# Fitting a nanobody to a helical patch on an endonuclease

How does a protein grip a surface with so little to hold? This site, on an endonuclease from Pseudomonadota, is a mostly helical patch of alanines, small polar residues and a tyrosine, bordered by charges. A binder must cover the shallow nonpolar part while accommodating the polar groups around it. Ours is a nanobody of 119 residues.

Target sequence: MTAHLTLATALCVLGAALPATAQEIERTYPSPTAFIASTVTVPEGSEIIFLSGQLPDVADTTAAPGTVAAYGDTETQSESTFAKISALLATRDLTMGDVVSMTVYLVAPPGSDRMDFAAMMRAYNRYFGTAEQPNRPSRSTVQVAGLAAPGFLVEIEVTAARAAD

Starting nanobody: QVQLQESGGGLVQAGGSLRLSCAASGITGRVIYSAWYRQTPGKQRERIAIILSDGTTQYVDSVKGRFTISRDDAKNTMYLQMNSLIPEDTAVYYCNLHISGLEGVRDFWGRGTQVTVSS

Predicted structure:
Amino acid sequence: MTAHLTLATALCVLGAALPATAQEIERTYPSPTAFIASTVTVPEGSEIIFLSGQLPDVADTTAAPGTVAAYGDTETQSESTFAKISALLATRDLTMGDVVSMTVYLVAPPGSDRMDFAAMMRAYNRYFGTAEQPNRPSRSTVQVAGLAAPGFLVEIEVTAARAAD
Amino acid sequence: QVQLQESGGGLVQAGGSLRLSCAASGITGRVIYSAWYRQTPGKQRERIAIILSDGTTQYVDSVKGRFTISRDDAKNTMYLQMNSLIPEDTAVYYCNLHISGLEGVRDFWGRGTQVTVSS
Repeated sequence: MTAHLTLATALCVLGAALPATAQEIERTYPSPTAFIASTVTVPEGSEIIFLSGQLPDVADTTAAPGTVAAYGDTETQSESTFAKISALLATRDLTMGDVVSMTVYLVAPPGSDRMDFAAMMRAYNRYFGTAEQPNRPSRSTVQVAGLAAPGFLVEIEVTAARAAD
Repeated sequence: QVQLQESGGGLVQAGGSLRLSCAASGITGRVIYSAWYRQTPGKQRERIAIILSDGTTQYVDSVKGRFTISRDDAKNTMYLQMNSLIPEDTAVYYCNLHISGLEGVRDFWGRGTQVTVSS
């Protein structure tokens, strides 16, 4: 009995990496006017930047600390928080269009048992899905019982990415 | 509407200094940050200095230590102090405001001021 073992000569291509083609961060939307992406794909070799959750700045320094009056309503707090995210991204030469993932934590304002989702969305829509910046992240929005201090109604956590050139 | 006007450009010898000013009017909304950009022929416009609303500043390496961005909120004016100028600093310099308003986030630009550094 002769067993024929055909040894296929594997041509060992010395590991010349093909030049990396520029790859874009790819986004899919359920519709052209959707407020968020269904998926965001970050290609291999991208720089990934995690931002700590951001909280609003004081809007009215004459109001008592730790109150909604000090930080403003949900829209005011959301605008302040998105502005802080935009500014942080700018120090890394990134824009809101580079945000790939977002989690929005909302607290119901005084006198309500429901988060003010529409108020947050009015601020969000200034930063995402505009003619100037059409990209939208993947996103979750959830109501929470409270944030780090009284008076906070909004905290927003984002991850951004920069595709390899 | 928001209007930006740069001034203070011109011709200067290497090693010299210039101070650029950017006067802003018609601001409606929240200024997220202010910045200076420059553009040389055939290249993309480059942001060289940024100042955030909290006063935090950042610079590209090629100007760090030589250029200083600052802001006078009472006058709605931003400045770029340029020291130890070199011929490679020759460019058109633009001021920029990044503003969130009711209609969304917009970038506003001045018309630019030429800086020419002779060797």

All structures and binding effects described here are computed, not measured in a laboratory. Numbering is sequential along each chain and follows no antibody scheme.

At the start, the binder's first two recognition loops, CDR1 and CDR2, lie along the target helix carrying Glu79, Ala83, Ala87, Ala90 and Thr91. The third, CDR3, reaches the target's Arg126, Tyr127 and Glu132. Every swap is made in the binder, on the best design so far.

## Trial 1

With arginine in place of Ser100 and tyrosine in place of Gly101, the binder should bind far less avidly than the starting design. In CDR3, Ser100 hydrogen-bonds to the target's Glu79 and Tyr127, while Gly101 grazes its Arg126. The variant has no reliable docked position. The added bulk may crowd the loop, though neither swap can be blamed alone.

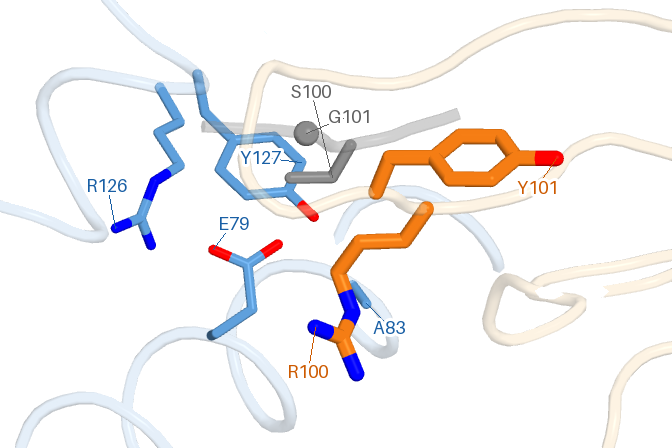
Arg100 and Tyr101 with target Glu79, Ala83, Arg126 and Tyr127; in close-ups, old side chains are gray, new ones orange and target residues blue. Only one of the repeated predictions is pictured each time, with dashes for its possible hydrogen bonds; the description keeps to bonds found in a majority of the models.

## Trial 2

The predicted effect of glycine in place of Ser100 and methionine in place of Leu102 is strongly negative. Leu102 only brushes the target's Arg126, whereas Ser100 rests against its Tyr127. Glycine removes that side chain and adds flexibility, which may explain why no dependable complex emerges, but methionine could also contribute.

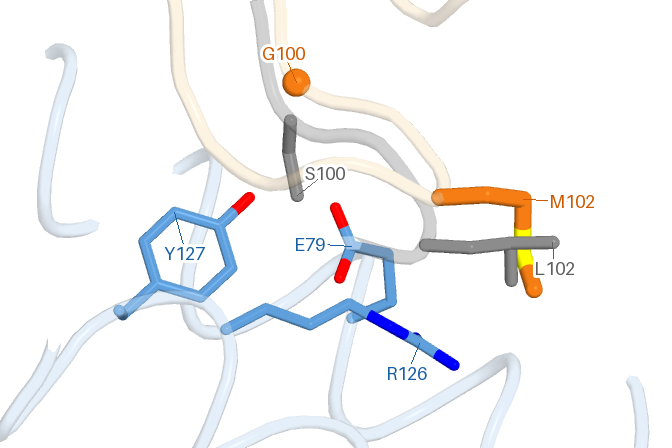
Gly100 and Met102 with target Glu79, Arg126 and Tyr127.

## Trial 3

For valine in place of Ile32, the computed verdict is a severely impaired binder. This CDR1 isoleucine nestles among the target's Ala83, Ser86, Ala87 and Tyr127. Valine is just one carbon smaller, yet the variant cannot be placed with confidence. Such short target side chains probably cannot make up the missing reach.

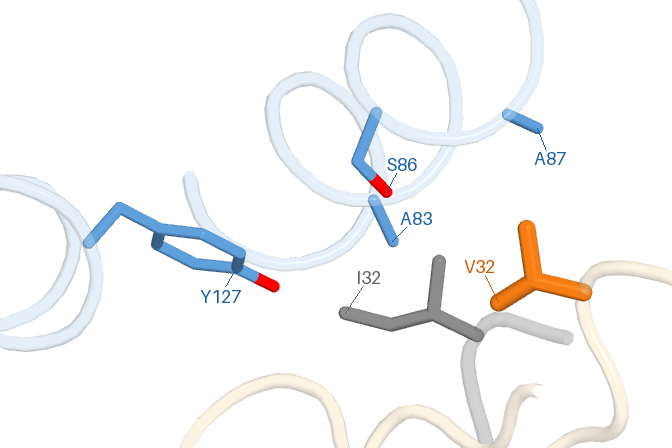
Val32 with target Ala83, Ser86, Ala87 and Tyr127.

## Trial 4

With tryptophan in place of Tyr33 and glutamate in place of Gly104, the binder is expected to bind less avidly. Tyr33 in CDR1 covers the target's Ala90, and Gly104 in CDR3 skims its Arg126. The new arrangement is uncertain, so either the larger ring or the added charge could be responsible.

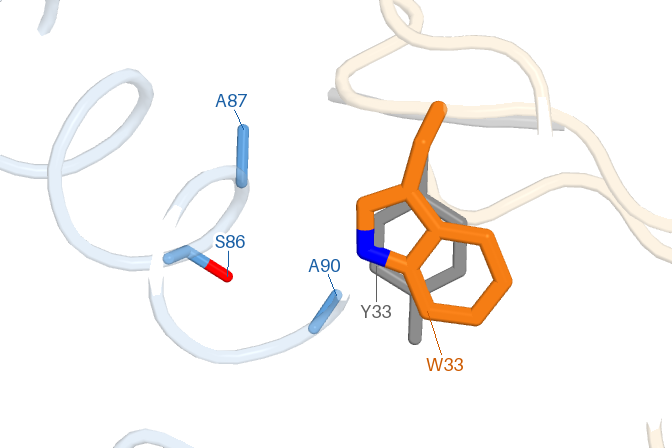
Trp33 with target Ser86, Ala87 and Ala90.

## Trial 5

The modelled effect of glutamine in place of Val105 is sharply negative. This CDR3 valine leans on the target's Tyr127 and forms a backbone-to-backbone hydrogen bond with its Arg126. With glutamine, no convincing fit is found. A long polar side chain seems ill suited to this spot beside an aromatic ring.

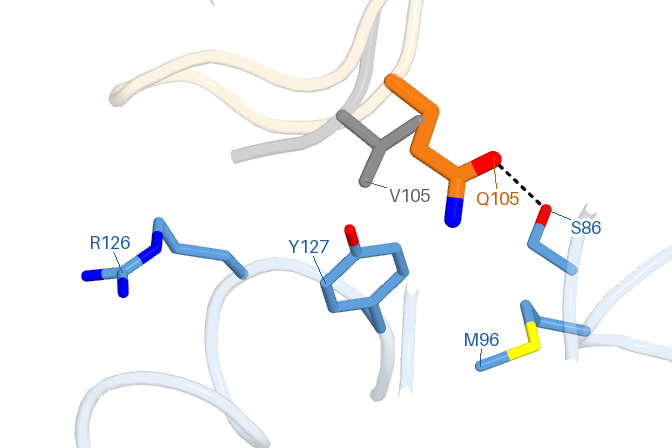
Gln105 with target Ser86, Met96, Arg126 and Tyr127.

## Trial 6

For asparagine in place of Arg30, the prediction is a much poorer binder. Arg30 in CDR1 lies against the target's Glu79 and Ser80 and makes a salt bridge with the glutamate. Short, neutral asparagine cannot reproduce that pairing, and the docking becomes unreliable. The loss may matter in this design without the bridge being essential in every design.

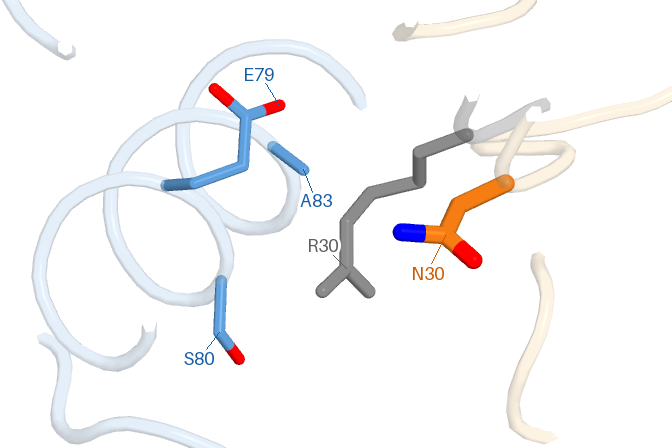
Asn30 with target Glu79, Ser80 and Ala83.

## Trial 7

With tyrosine in place of Leu52 and threonine in place of Gly104, the binder should bind much less avidly. Leu52 in CDR2 fits against the target's Ala87 and Thr91, while Gly104 hardly meets the target. No trustworthy complex results. The ring may be too large for leucine's seat, although threonine's share is unknown.

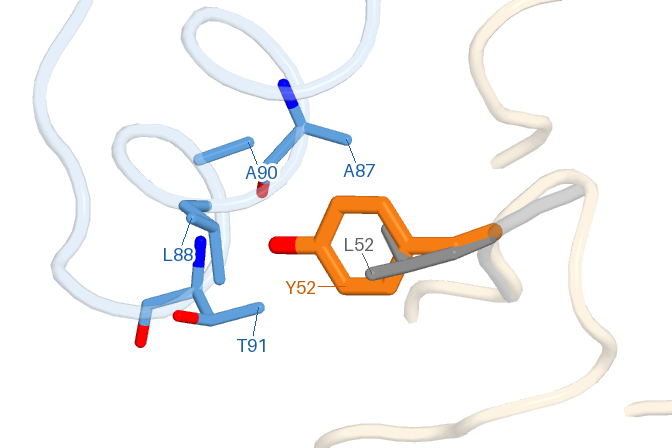
Tyr52, with the variant laid onto the earlier design's pose, beside target Ala87, Leu88, Ala90 and Thr91.

## Trial 8

The predicted effect of valine in place of Ser100 and proline in place of Leu102 is positive. Val100 gives up serine's hydrogen bonds and presses against the target's Arg126 and Tyr127. Pro102, like leucine, only brushes that arginine, and the binder's Arg30 loses contact with target Glu79. Nonpolar packing, a stiffer loop or both may outweigh the lost polar bonds. Both swaps are carried forward.

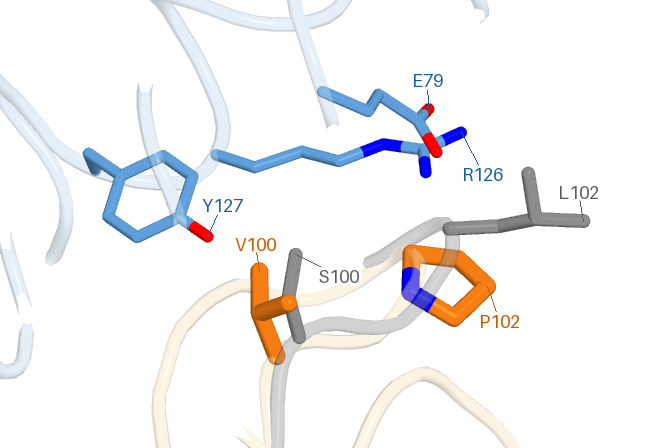
Val100 and Pro102 with target Glu79, Arg126 and Tyr127.

## Trial 9

For arginine in place of Leu52, the computed verdict is a badly impaired binder. The nanobody docks differently, with Arg52 meeting the target's Tyr127 instead of its Ala87 and Thr91. A long, charged side chain apparently does not suit the original seat.

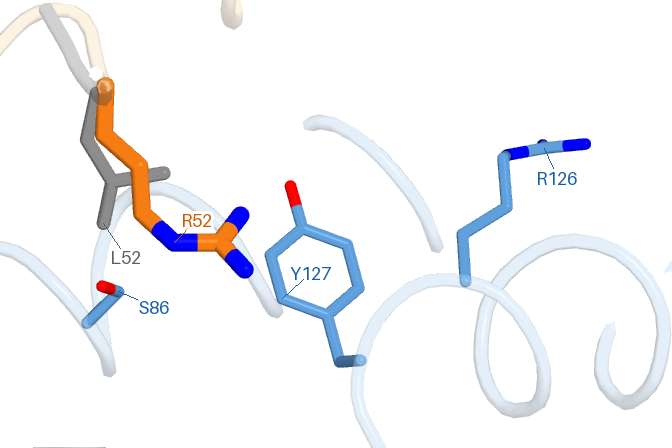
Arg52, with the old binder laid onto the new pose, beside target Ser86, Arg126 and Tyr127.

## Trial 10

With leucine in place of Ile50, the binder should bind more avidly than the best design so far. By this stage Ile50 in CDR2 scarcely reaches the target's Ala90, whereas leucine settles against it. The two are isomers, so the gain probably comes from shape: leucine branches farther from the backbone. Leu50 is kept.

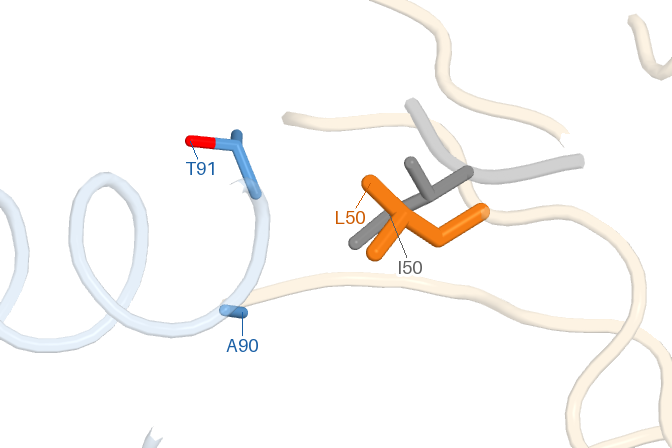
Leu50 with target Ala90 and Thr91.

## Trial 11

The modelled effect of tryptophan in place of Arg30 is strongly negative. Arginine here touches the target's Ser80, while tryptophan touches both Ser80 and Glu79. The extra contact does not explain the decline, though a bulky ring may sit poorly on this polar edge.

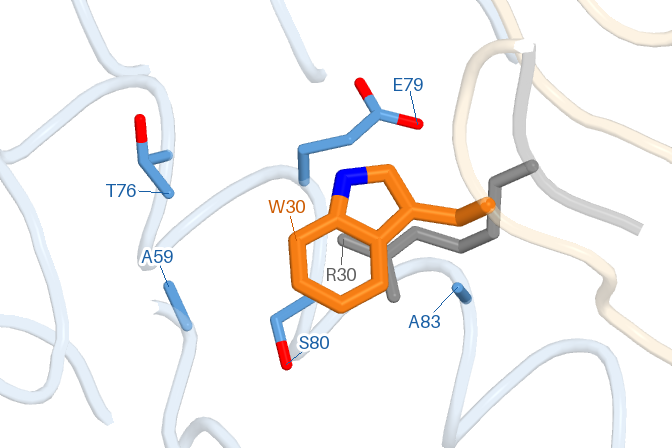
Trp30 with target Ala59, Thr76, Glu79, Ser80 and Ala83.

## Trial 12

For serine in place of Gln58 and isoleucine in place of Val100, the prediction is an impaired binder. Ser58 in CDR2 preserves glutamine's packing and hydrogen bond to the backbone of target Thr91. Ile100 meets the target's Glu79, Arg126 and Tyr127, as valine now does. The binder's Arg30 even gains a salt bridge with target Asp57, so the contacts leave the setback unexplained.

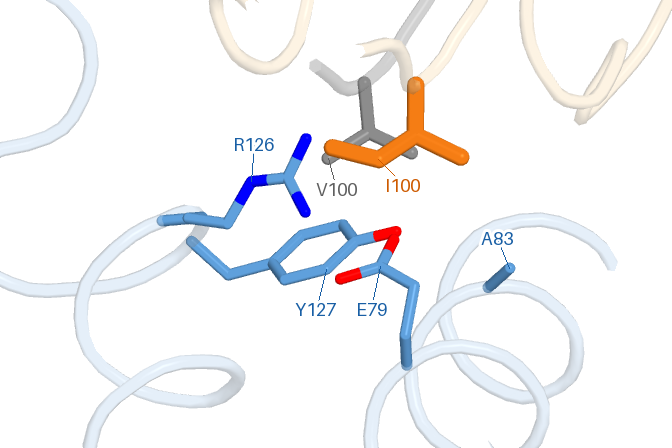
Ile100 with target Glu79, Ala83, Arg126 and Tyr127.

## Trial 13

With proline in place of Gly104, the binder should bind about as avidly as the best design so far. Where glycine skims the target's Arg126, proline rests on both Arg126 and Thr130, and the backbone of binder Gly101 gains a hydrogen bond to that arginine. These additions bring no clear predicted benefit, and Gly104 stays.

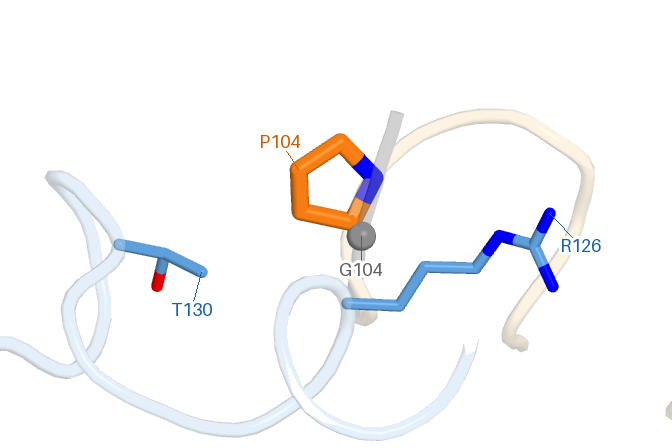
Pro104 with target Arg126 and Thr130.

## Trial 14

The predicted effect of threonine in place of both Arg30 and Leu52 is roughly neutral. Thr30 leaves the target's Ser80 and grazes its Ala83, while Thr52 keeps the target's Ala87 but loses Thr91. Neither original residue appears indispensable in this design, although the swaps could offset each other. Neither swap is kept.

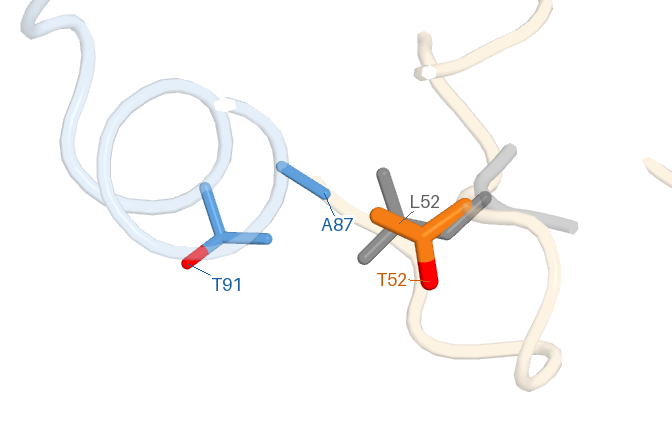
Thr52 with target Ala87 and Thr91.

## Trial 15

For asparagine in place of Gly101, the computed verdict is an improved binder. Both residues make only glancing contact with the target's Arg126, so the interface offers no explanation. Asparagine may steady CDR3, since it is less flexible than glycine yet accepts many of the same turn shapes. Asn101 is carried forward.

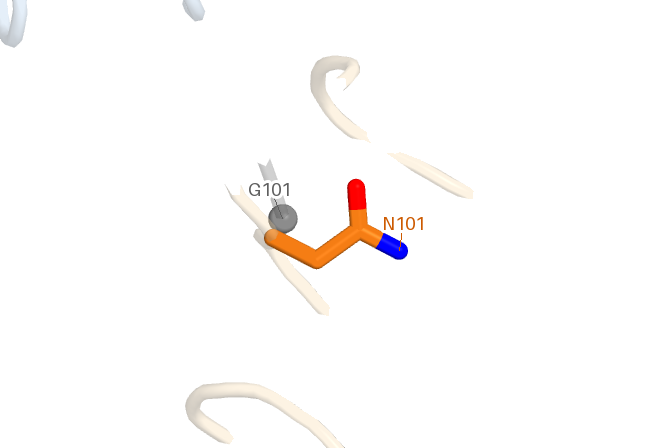
Asn101, with no target residue close enough to be drawn.

## Trial 16

With valine in place of Gly104 and alanine in place of Val105, the binder is expected to bind more avidly. Val104 reaches the target's Thr130. Ala105 keeps the contact with target Tyr127 and restores the backbone hydrogen bond to Arg126, which had lapsed.

Elsewhere, the backbone of binder Pro102 bonds to that same arginine. The binder's Ile32 and Val100 pick up target Ala83 and Glu79, respectively, while its Arg30 leaves target Ser80. The pair may let CDR3 seat more closely, and both swaps are kept.

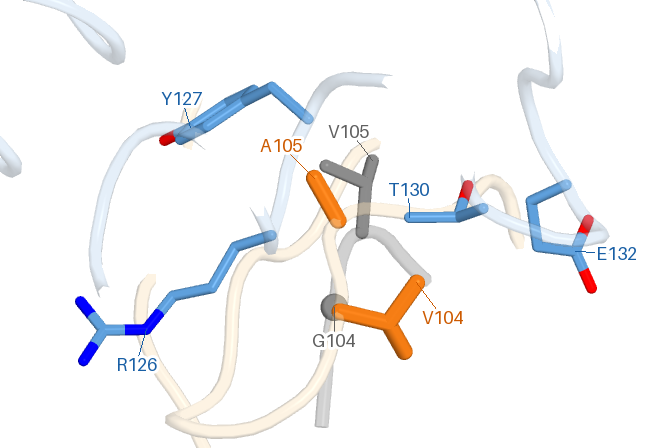
Val104 and Ala105 with target Arg126, Tyr127, Thr130 and Glu132.

## Trial 17

The modelled effect of phenylalanine in place of Leu50 and isoleucine in place of Gln58 is sharply negative. Leu50 covers the target's Ala90 and Thr91, and Gln58 hydrogen-bonds to that threonine's backbone. The variant finds no credible fit. Phenylalanine may crowd the helix, and isoleucine's side chain cannot hydrogen-bond, but these causes cannot be separated.

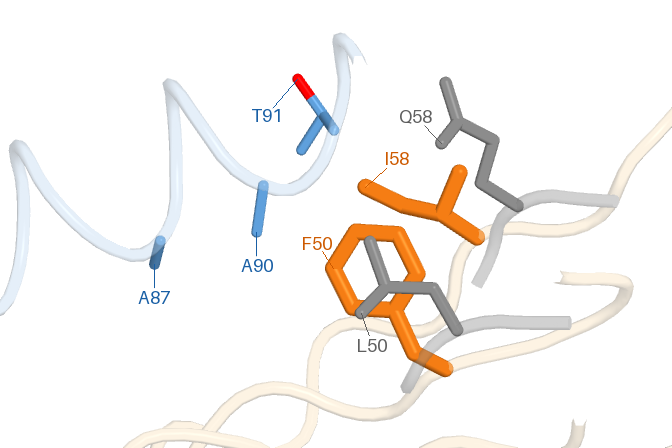
Phe50 and Ile58 with target Ala87, Ala90 and Thr91.

## Trial 18

For glycine in place of both Asn101 and Val104, the prediction is a poorer binder. Position 101 still only grazes the target's Arg126, but position 104 loses target Thr130, and binder Pro102 loses its backbone bond to Arg126. The glycines plausibly loosen the loop. Asn101 and Val104 stay.

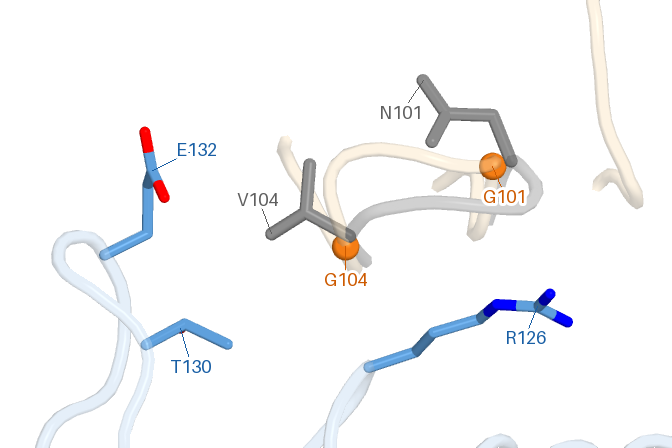
Gly101 and Gly104 with target Arg126, Thr130 and Glu132.

## What this target wants

The best design overall comes from trial 16 and carries Leu50, Val100, Asn101, Pro102, Val104 and Ala105. It is predicted to bind far better than the start, with a confidently modelled interface.

Final nanobody: QVQLQESGGGLVQAGGSLRLSCAASGITGRVIYSAWYRQTPGKQRERIALILSDGTTQYVDSVKGRFTISRDDAKNTMYLQMNSLIPEDTAVYYCNLHIVNPEVARDFWGRGTQVTVSS

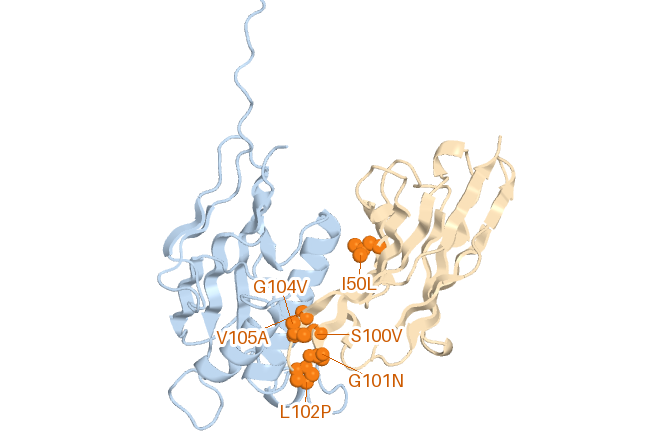
The final complex, with the target pale blue, the binder pale orange and the side chains that differ from the start as orange spheres.

Along the target's alanine-rich helix, the predictions favor closely fitted nonpolar side chains. The binder's Ile32 spans target Ala83, Ser86, Ala87 and Tyr127, its Tyr33 and Leu50 cover Ala90, and its Leu52 meets Ala87 and Thr91. Binder Gln58 and framework Arg47 donate hydrogen bonds to the target backbone nearby.

Around the target's Arg126, Tyr127 and Thr130, they favor compact side chains and little glycine in CDR3: Val100, Val104 and Ala105 for packing, with Asn101 and Pro102 perhaps shaping the loop. The backbones of Pro102 and Ala105 bond to target Arg126. At the edges, binder Arg30 and Arg106 form salt bridges with target Glu79 and Glu132, though the former appears dispensable in some designs.

The predictions argue against shortening Ile32, and against glutamine at binder position 105, arginine at 52, and asparagine or tryptophan at 30. New aromatic rings at 33, 50, 52 and 101 also fare poorly, although each is tried only alongside another swap. On this shallow surface, the predictions favor side chains of the fitting size and shape over added bulk.